The starting design is a 94-residue minibinder set against CDP-glucose 4,6-dehydratase from Candidatus Accumulibacter, in a sequence that may represent just one domain. All structures and binding effects described here are computed, not measured.

Target sequence: MEELVIQPAFWKDRRVLLTGHTGFKGSWLAMWLQSMGARVVGYALPPSTQPNLFELAGLARQMVSILADIRDPERLRRAFTDHPPEVVFHLAAQARINLFCP

Starting binder: QSILDLFAQLFAKLPPLSEEEEAEIIKAALDLLKSLKQFLDNIDKIIEEFPLSEEEKEALKEQGKEEKEKGFDDIIVVQIGPGGEFDFERLRSQ

The predicted pose of the binder on its target:
């Protein structure tokens, strides 16, 4: 019974950095964490699809959203300094294909 | 490699958590990801309730179907607290 239960109280006030929050899975994860009271900071390039959940749900107005490239270490370092996380969910940039497209 | 190395460096600069607290957070994070997978099994029904056009609903449902088929092998949970002693590969292999 408890195997699949999310514990909302556990997530209250937890500091979370979520890379890829502008993607489909990331946007759902961000909304879930926020609904449980987590302090979510997103770090990702702008959404790559239209339509996309990130914009439709208005997440940029509900969370700290940093639109930047994960390959920019100075910007990521500043995000950690400004918003020190307890846990990072790192969603790979392209889950389906790990190779760059030309 | 390089991004995981950067995370390890950045976590090393944060205030430490106890090993017990870190373990609890990792378990909770993995449980949350399992719940997200199950949530996606019902995503179409939830999308239908959104105040969106039929075209927008269909596009979101297709994105959800693609994400469900991919699974969660590409999500990496990076452990919190003092420094880079955690096994990122163990977390990913689940």
């Amino acid at each position: 019974m408890e195997e699949l239960v999310i514990q909302p109280a556990f997530w209250k006030d937890r500091r979370v950095l979520l890379t890829g929050h502008t993607g489909f899975k990331g946007s759902w994860l961000a909304m879930w964490l926020q609904s449980m009271g987590a302090r979510v900071v997103g770090y990702a390039l702008p959404p790559s699809t239209q339509p996309n959940l990130f914009e439709l749900a208005g997440l940029a107005r509900q969370m700290v959203s940093i639109l930047a490239d994960i390959r920019d270490p100075e910007r990521l370092r500043r995000a950690f300094t400004d918003h020190p996380p307890e846990v990072v969910f790192h969603l790979a940039a392209q889950a389906r294909i790990n190779l760059f497209c030309p | 490699q390089s991004i995981l190395d950067l995370f390890a460096q950045l976590f090393a600069k944060l205030p430490p958590l106890s090993e017990e607290e870190e373990a609890e957070i990792i378990k909770a994070a993995l449980d949350l990801l399992k719940s997200l997978k199950q949530f996606l099994d019902n995503i179409d029904k939830i999308i239908e309730e959104f105040p969106l056009s039929e075209e927008e609903k269909e596009a979101l449902k297709e994105q959800g179907k693609e994400e469900k088929e991919k699974g969660f092998d590409d999500i990496i949970v990076v452990q919190i607290g003092p420094g880079g002693e955690f096994d990122f590969e163990r977390l990913r292999s689940q």

The interface is broad and mostly hydrophobic. The binder's first helix lays Phe7, Leu10 and Phe11 around target Phe80. Its second helix runs past target Phe10, Trp11 and Phe89, then along the target helix bearing Trp28 and Trp32. From the third helix, binder Glu67 forms a salt bridge with target Lys25, and a short binder strand makes backbone hydrogen bonds along target Val88 to Ala92.

This design is the first baseline. Each variant applies swaps to the baseline binder and replaces it only if predicted to bind better.

## Variant 1: I25E/L33M/F50A

Binder Ile25 touches target Phe10 and Val87, Leu33 meets target Phe89, and Phe50 rests on target Trp28 and Leu53. With all three swapped, binding is expected to decrease.

Glu25 loses target Val87 and Ala50 has no steady contact, although Met33 adds target Leu29. Putting a charge by a hydrophobic patch and removing a ring are both plausible costs, but their effects cannot be separated.

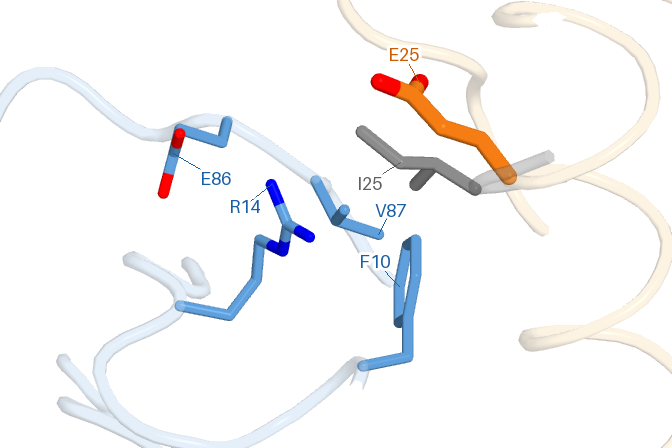
I25E near target Phe10 and Val87, with the old side chain gray, the new one orange and target residues blue. These views use one predicted model apiece and draw its polar contacts as dashes; the text goes by what most predictions agree on, which may be fewer bonds.

## Variant 2: L40V/F50Y

Binder Leu40 leans on target Lys25, and Phe50 on target Trp28 and Leu53. Given these swaps, the model expects diminished binding.

The shorter Val40 no longer makes steady contact, and Tyr50 keeps only target Trp28. Lost packing at either site could be responsible.

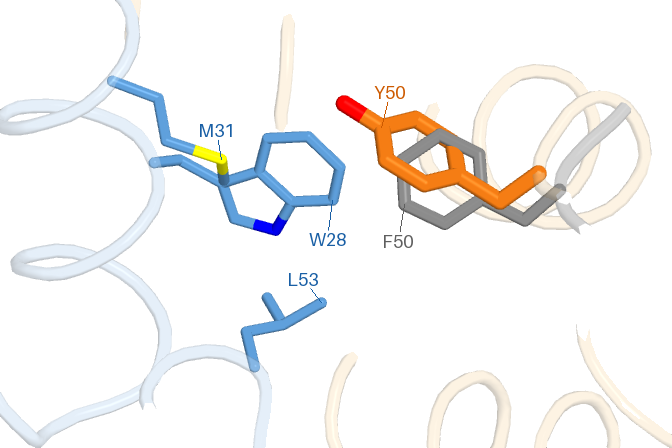
F50Y beside target Trp28, Met31 and Leu53.

## Variant 3: F11M/K70T/V78I

Binder Phe11 sits among target Phe80, Pro85, Val87 and Val88. Lys70 touches target Arg96, and Val78 pairs its backbone with target Val88. The prediction for this trio: binding about flat against the baseline.

Met11 keeps target Phe80 and Val88, Thr70 only grazes target Lys25, and Ile78 preserves the backbone bond. New contacts elsewhere, such as binder Phe7 with target Thr19, may offset the losses.

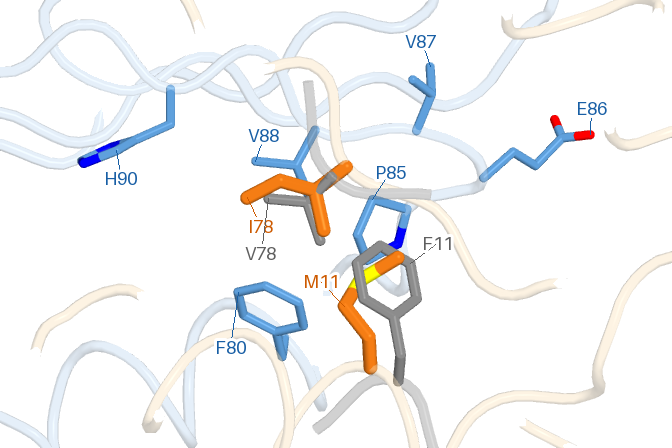
F11M and V78I near target Phe80, Pro85, Val87 and Val88.

## Variant 4: L32V

Binder Leu32 nestles among target Ile6, Trp11, Leu29, Trp32, Leu33 and Met36. Once valine takes its place, binding is expected to stay roughly level.

Val32 retains target Trp11, Leu29 and Leu33 and picks up Phe89. The pocket seems to accept a smaller hydrophobic side chain as neighbouring contacts rearrange.

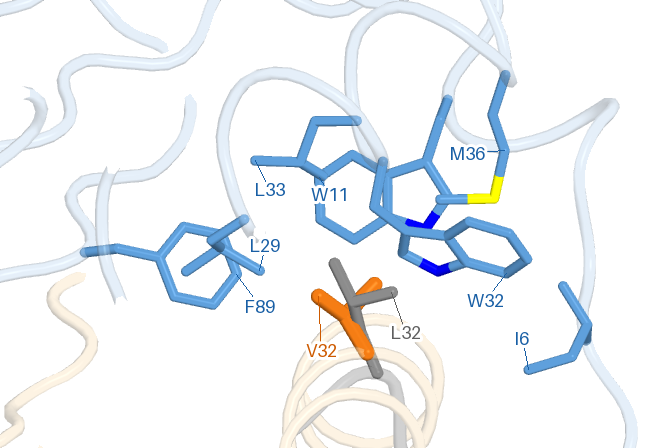
L32V among target Trp11, Leu29, Trp32, Leu33 and Phe89.

## Variant 5: A29P

Ala29, in the binder's second helix, touches target Phe89. Given proline here, the model expects weaker binding.

Pro29 adds target Phe10, Trp11 and Val87, but the pose shifts and the first helix loses contacts with target Pro73, Leu76 and Arg77. Proline cannot donate a helical backbone hydrogen bond, so distortion may outweigh the extra local packing.

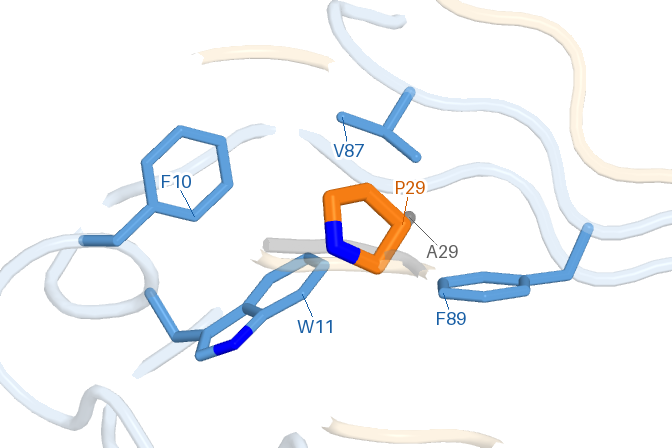
A29P beside target Phe10, Trp11, Val87 and Phe89.

## Variant 6: F7M/L10Y

Binder Phe7 touches target Leu76, Phe80, Val88 and His90, while binder Leu10 touches target Leu76, Arg77 and Phe80. For this pair, predicted binding is about flat.

Met7 keeps only target Phe80 and Val88. Tyr10 lies against target Phe80, Pro84 and Pro85 and hydrogen-bonds to the Pro85 backbone, perhaps compensating for the lost packing.

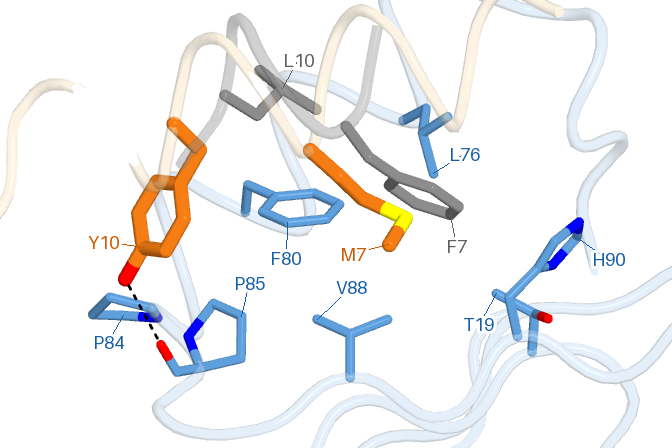
F7M and L10Y near target Leu76, Phe80, Pro85 and Val88.

## Variant 7: V78I

Binder Val78 meets target Val88 through packing and a backbone hydrogen bond. With isoleucine as the only swap, binding is expected to remain near the baseline.

Ile78 merely brushes target Val87 and Val88. The contacts do not explain why this looser fit has no apparent cost.

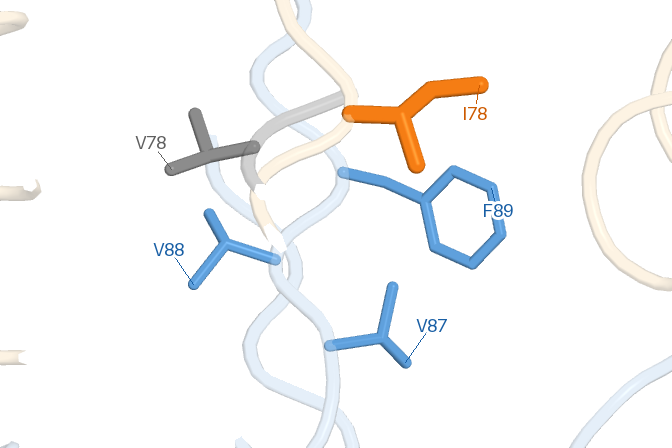
V78I beside target Val87, Val88 and Phe89.

## Variant 8: S35A

Ser35, in the binder's second helix, rests against target Trp32. Given alanine, the model expects improved binding, and S35A joins the baseline.

Ala35 touches the same tryptophan. Alanine favors helices and has no hydroxyl to satisfy, which probably suits this aromatic surface. Elsewhere, binder Gln63 gains target Thr49, while binder Asp74 loses its salt bridge to target Lys25 and its backbone bond to target Ala92.

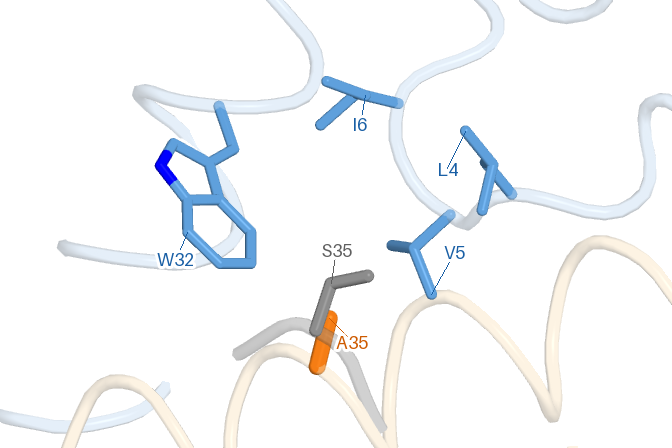
S35A near target Ile6 and Trp32.

## Variant 9: L4Y/L36F

Binder Leu4, in the first helix, has no steady target contact, and Leu36, in the second, touches only target Trp32. The prediction with both made aromatic: binding up. Both swaps carry forward alongside S35A.

Tyr4 reaches target His90, while Phe36 spreads across target Lys25, Trp28, Leu29 and Trp32. Binder Ile46 and Ile47 also gain contact with target Trp28. The larger rings probably fill space the leucines left open, though this variant cannot divide the credit.

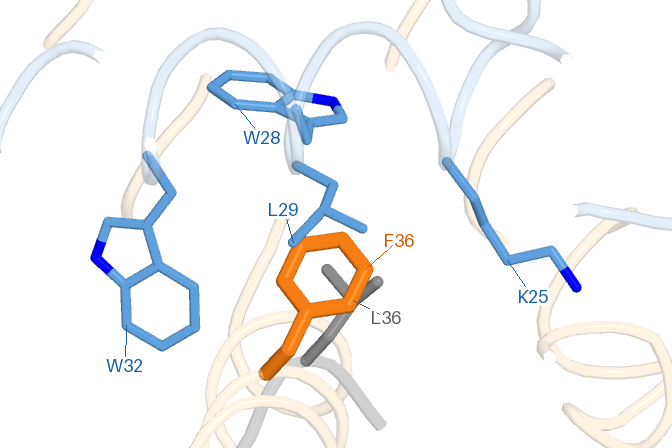
L36F against target Lys25, Trp28, Leu29 and Trp32.

## Variant 10: L32P/F36I/V77Y

Binder Leu32 now touches target Ile6, Trp11, Trp32, Leu33 and Phe89. Binder Phe36 spans the target helix from Lys25 to Trp32, and Val77 meets target Phe89. With these swaps, binding is expected to fall far below the baseline.

The pose shifts. Pro32 loses target Ile6 and Leu33, Ile36 loses target Trp28 and Trp32, and Tyr77 pairs with target His90. A mid-helix proline and the missing ring at 36 are likely culprits, though neither is isolated.

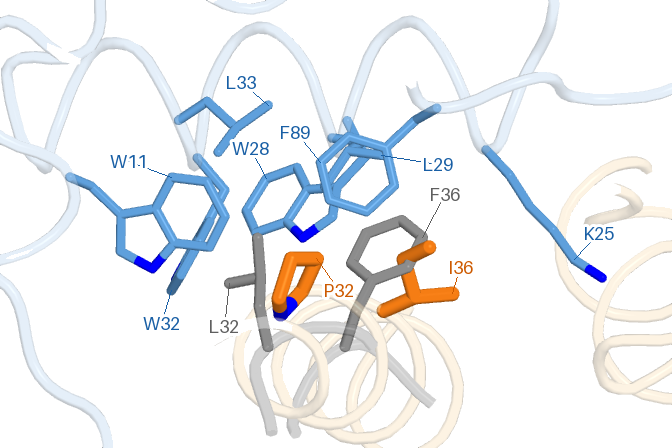
L32P and F36I among target Trp11, Trp28, Trp32 and Phe89.

## Variant 11: I25L/A28N

Binder Ile25 touches target Phe10 and Val87, and binder Ala28 touches target Phe10 and Trp11. Given this pair, the model expects essentially unaltered binding.

Both new residues keep the same partners, which probably explains the tolerance. Binder Glu24 also reaches target Phe10, but the baseline stays as it is.

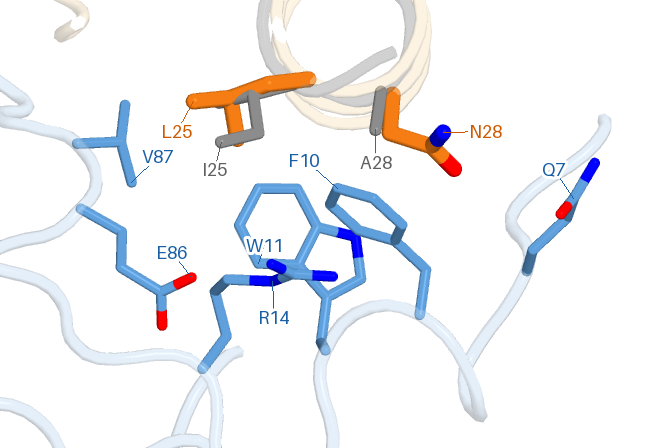
I25L and A28N near target Phe10, Trp11 and Val87.

## Variant 12: I3L/F36L/Q79P

Binder Ile3 touches target Ile70 and His90, Phe36 covers the target helix around Trp28, and Gln79 skims target Glu86 to Val88. The computed result for these three: binding down.

Leu3 loses target His90, Leu36 loses target Lys25 and Trp28, and Pro79 only grazes target Glu86. The smaller side chain at 36 may contribute, but the other swaps and a shifted pose cloud the cause.

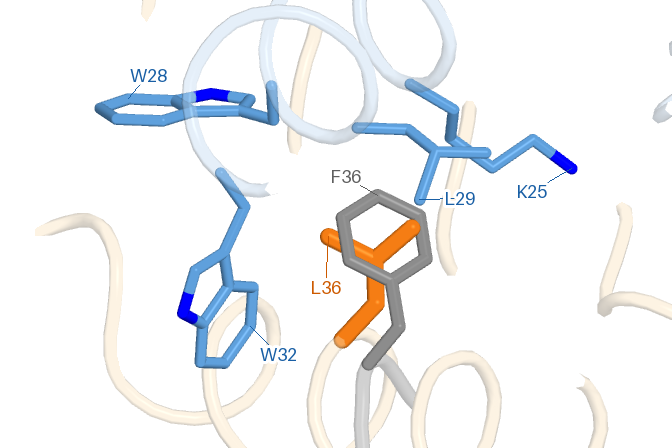
F36L beside target Lys25, Trp28, Leu29 and Trp32.

## Variant 13: F36M

Binder Phe36 contacts target Lys25, Trp28, Leu29 and Trp32. Once methionine replaces it, binding is expected to decrease.

Met36 retains all those partners except Lys25. This single swap isolates the position and suggests that a broad, rigid ring fits here better than a flexible chain. The isoleucine and leucine variants are consistent with that reading.

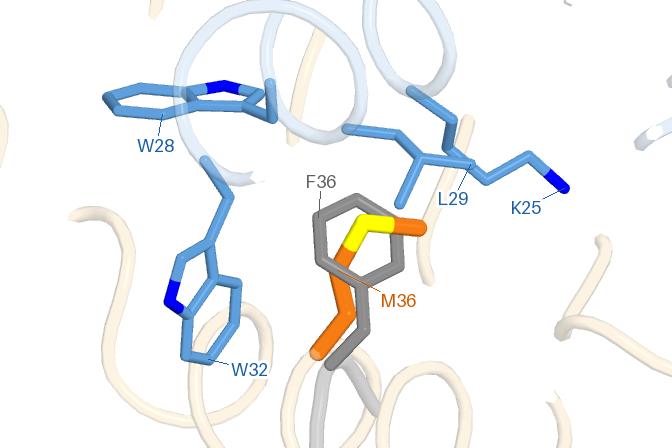
F36M against target Lys25, Trp28, Leu29 and Trp32.

## Variant 14: A28N/D74I/V77I

Binder Ala28 touches target Phe10 and Trp11, and Val77 touches target Phe89. In the current baseline, binder Asp74 again has its salt bridge to target Lys25 and backbone bond to target Ala92. Given these swaps, the model expects stronger binding, and all three enter the baseline.

Asn28 keeps the same neighbours, but the pose shifts and the binder strand changes partners. Ile74 settles on target Phe89 and Leu91. The backbone bonds to target His90 and Val88 pass from binder Ile76 and Val78 to Ile75 and Ile77. A hydrophobic residue at 74 may favor this new alignment, though no swap can claim the gain alone.

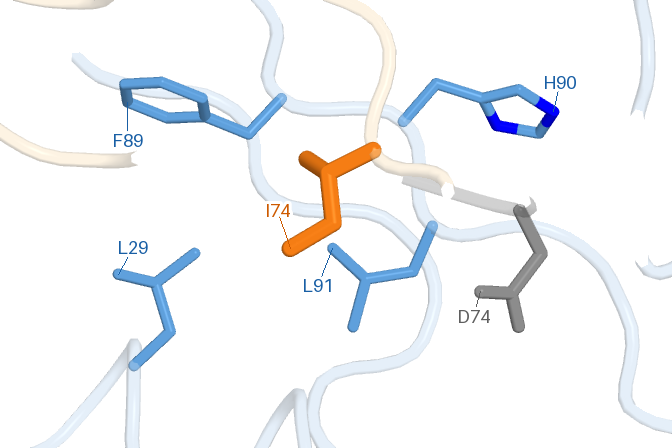
D74I near target Phe89, His90 and Leu91, with the old binder laid onto the new pose.

## Variant 15: F50L

Phe50, in a binder loop, now touches target Trp28 and Met31. With leucine there, predicted binding is about flat.

Leu50 keeps target Trp28 and lets go of Met31. A ring appears dispensable here, at least when a sizeable hydrophobic side chain replaces it.

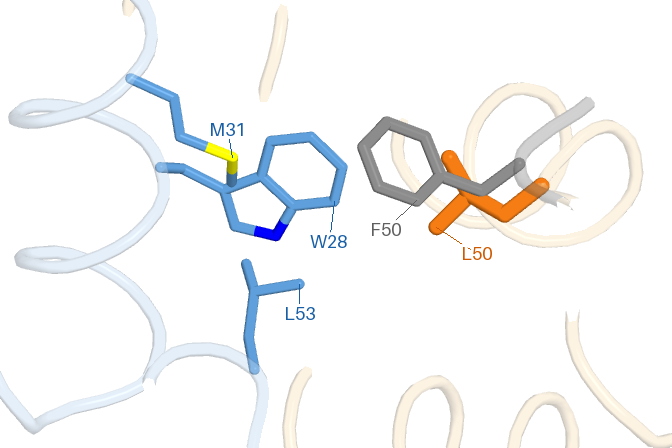
F50L near target Trp28, Met31 and Leu53.

## Variant 16: I75T

Binder Ile75 bonds to the backbone of target His90 and lies against target His90, Leu99 and Phe100. With threonine in its place, binding is expected to stay roughly level.

Thr75 loses that packing but preserves the hydrogen bond, suggesting that strand pairing may matter more here than the side chain's contacts.

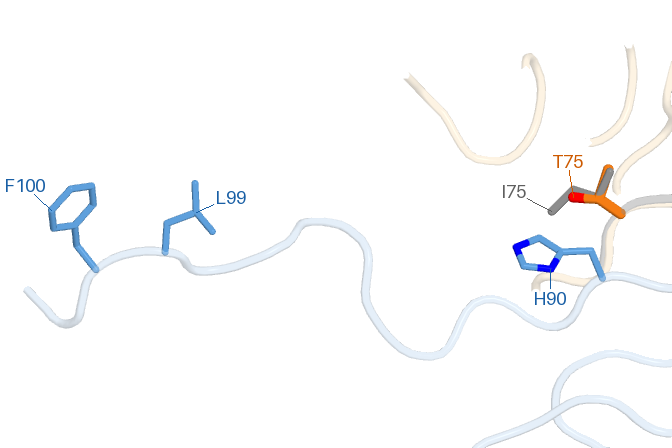
I75T beside target His90, Leu99 and Phe100.

## Variant 17: L14F/F39A/I74Q

Binder Leu14 touches target Phe80 and Pro84, Phe39 covers target Trp28 and Trp32, and Ile74 meets target Phe89 and Leu91. Given this combination, the model expects diminished binding.

Phe14 adds target Pro85, but Ala39 loses target Trp28 and Gln74 loses target Phe89. Reduced hydrophobic cover on either aromatic residue could account for the decline.

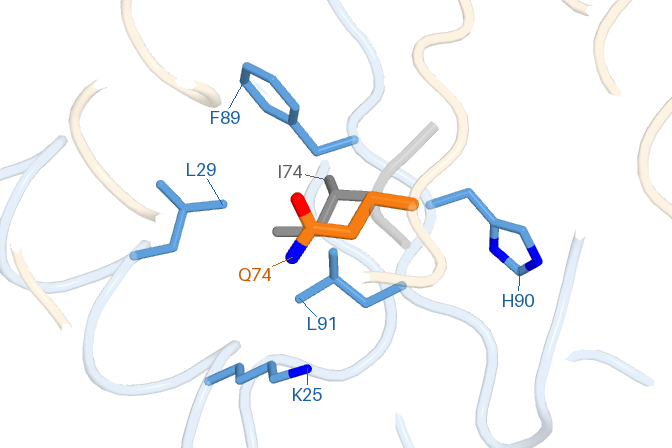
I74Q near target Phe89, His90 and Leu91.

## Variant 18: E66I

Glu66, in the binder's third helix, makes no steady contact with the target. The prediction for isoleucine: binding about flat.

Ile66 finds no partner either, so the position probably lies too far from the target for added hydrophobicity to help.

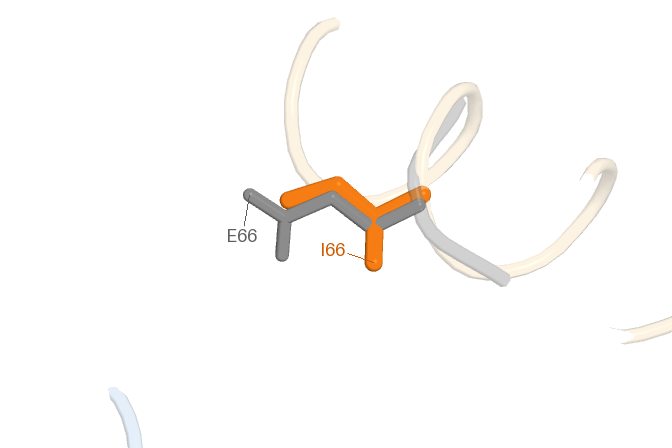
E66I, with no target residue close enough to be drawn.

## What this target wants

The best design is variant 14, carrying L4Y/A28N/S35A/L36F/D74I/V77I. It is predicted to bind far better than the start, and its interface is modelled with confidence.

Final binder: QSIYDLFAQLFAKLPPLSEEEEAEIIKNALDLLKAFKQFLDNIDKIIEEFPLSEEEKEALKEQGKEEKEKGFDIIIIVQIGPGGEFDFERLRSQ

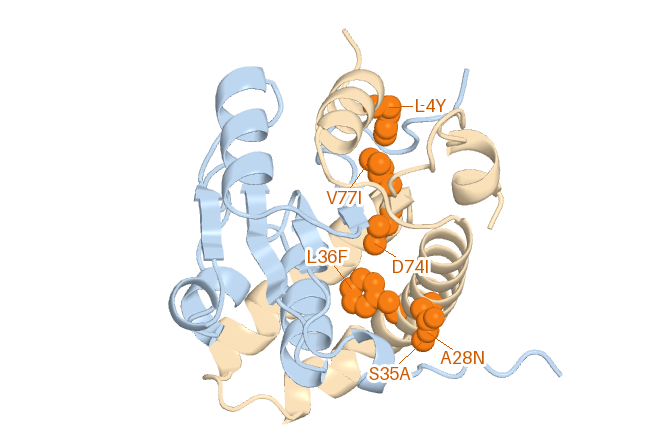
The final complex, with the target pale blue, the binder pale orange and side chains that differ from the start as orange spheres.

The predictions favor hydrophobic cover for the target's aromatic residues. The clearest preferences lie on the binder's second helix: alanine over serine at 35, against target Trp32, and phenylalanine at 36, against target Trp28, Leu29 and Trp32. Binder Phe39 extends that patch, while leucine or valine at 32 sits by target Trp11 and Phe89.

On the first helix, the favored design keeps bulky residues at 7, 10 and 11 around target Phe80, with some latitude in identity, and places Tyr4 on target His90. Its strand pairs with the target through backbone bonds at 75 and 77, with hydrophobic Ile74 over target Phe89 and Leu91. Binder positions 28, 66, 75 and 78 tolerate the swaps tried, and 50 accepts leucine.

The predictions argue against proline within the second helix and against giving up the ring at 36. Less certainly, since these swaps come only in combinations, they also disfavor a charge at 25, a polar side chain at 74, and small side chains at 39, 40 or 50.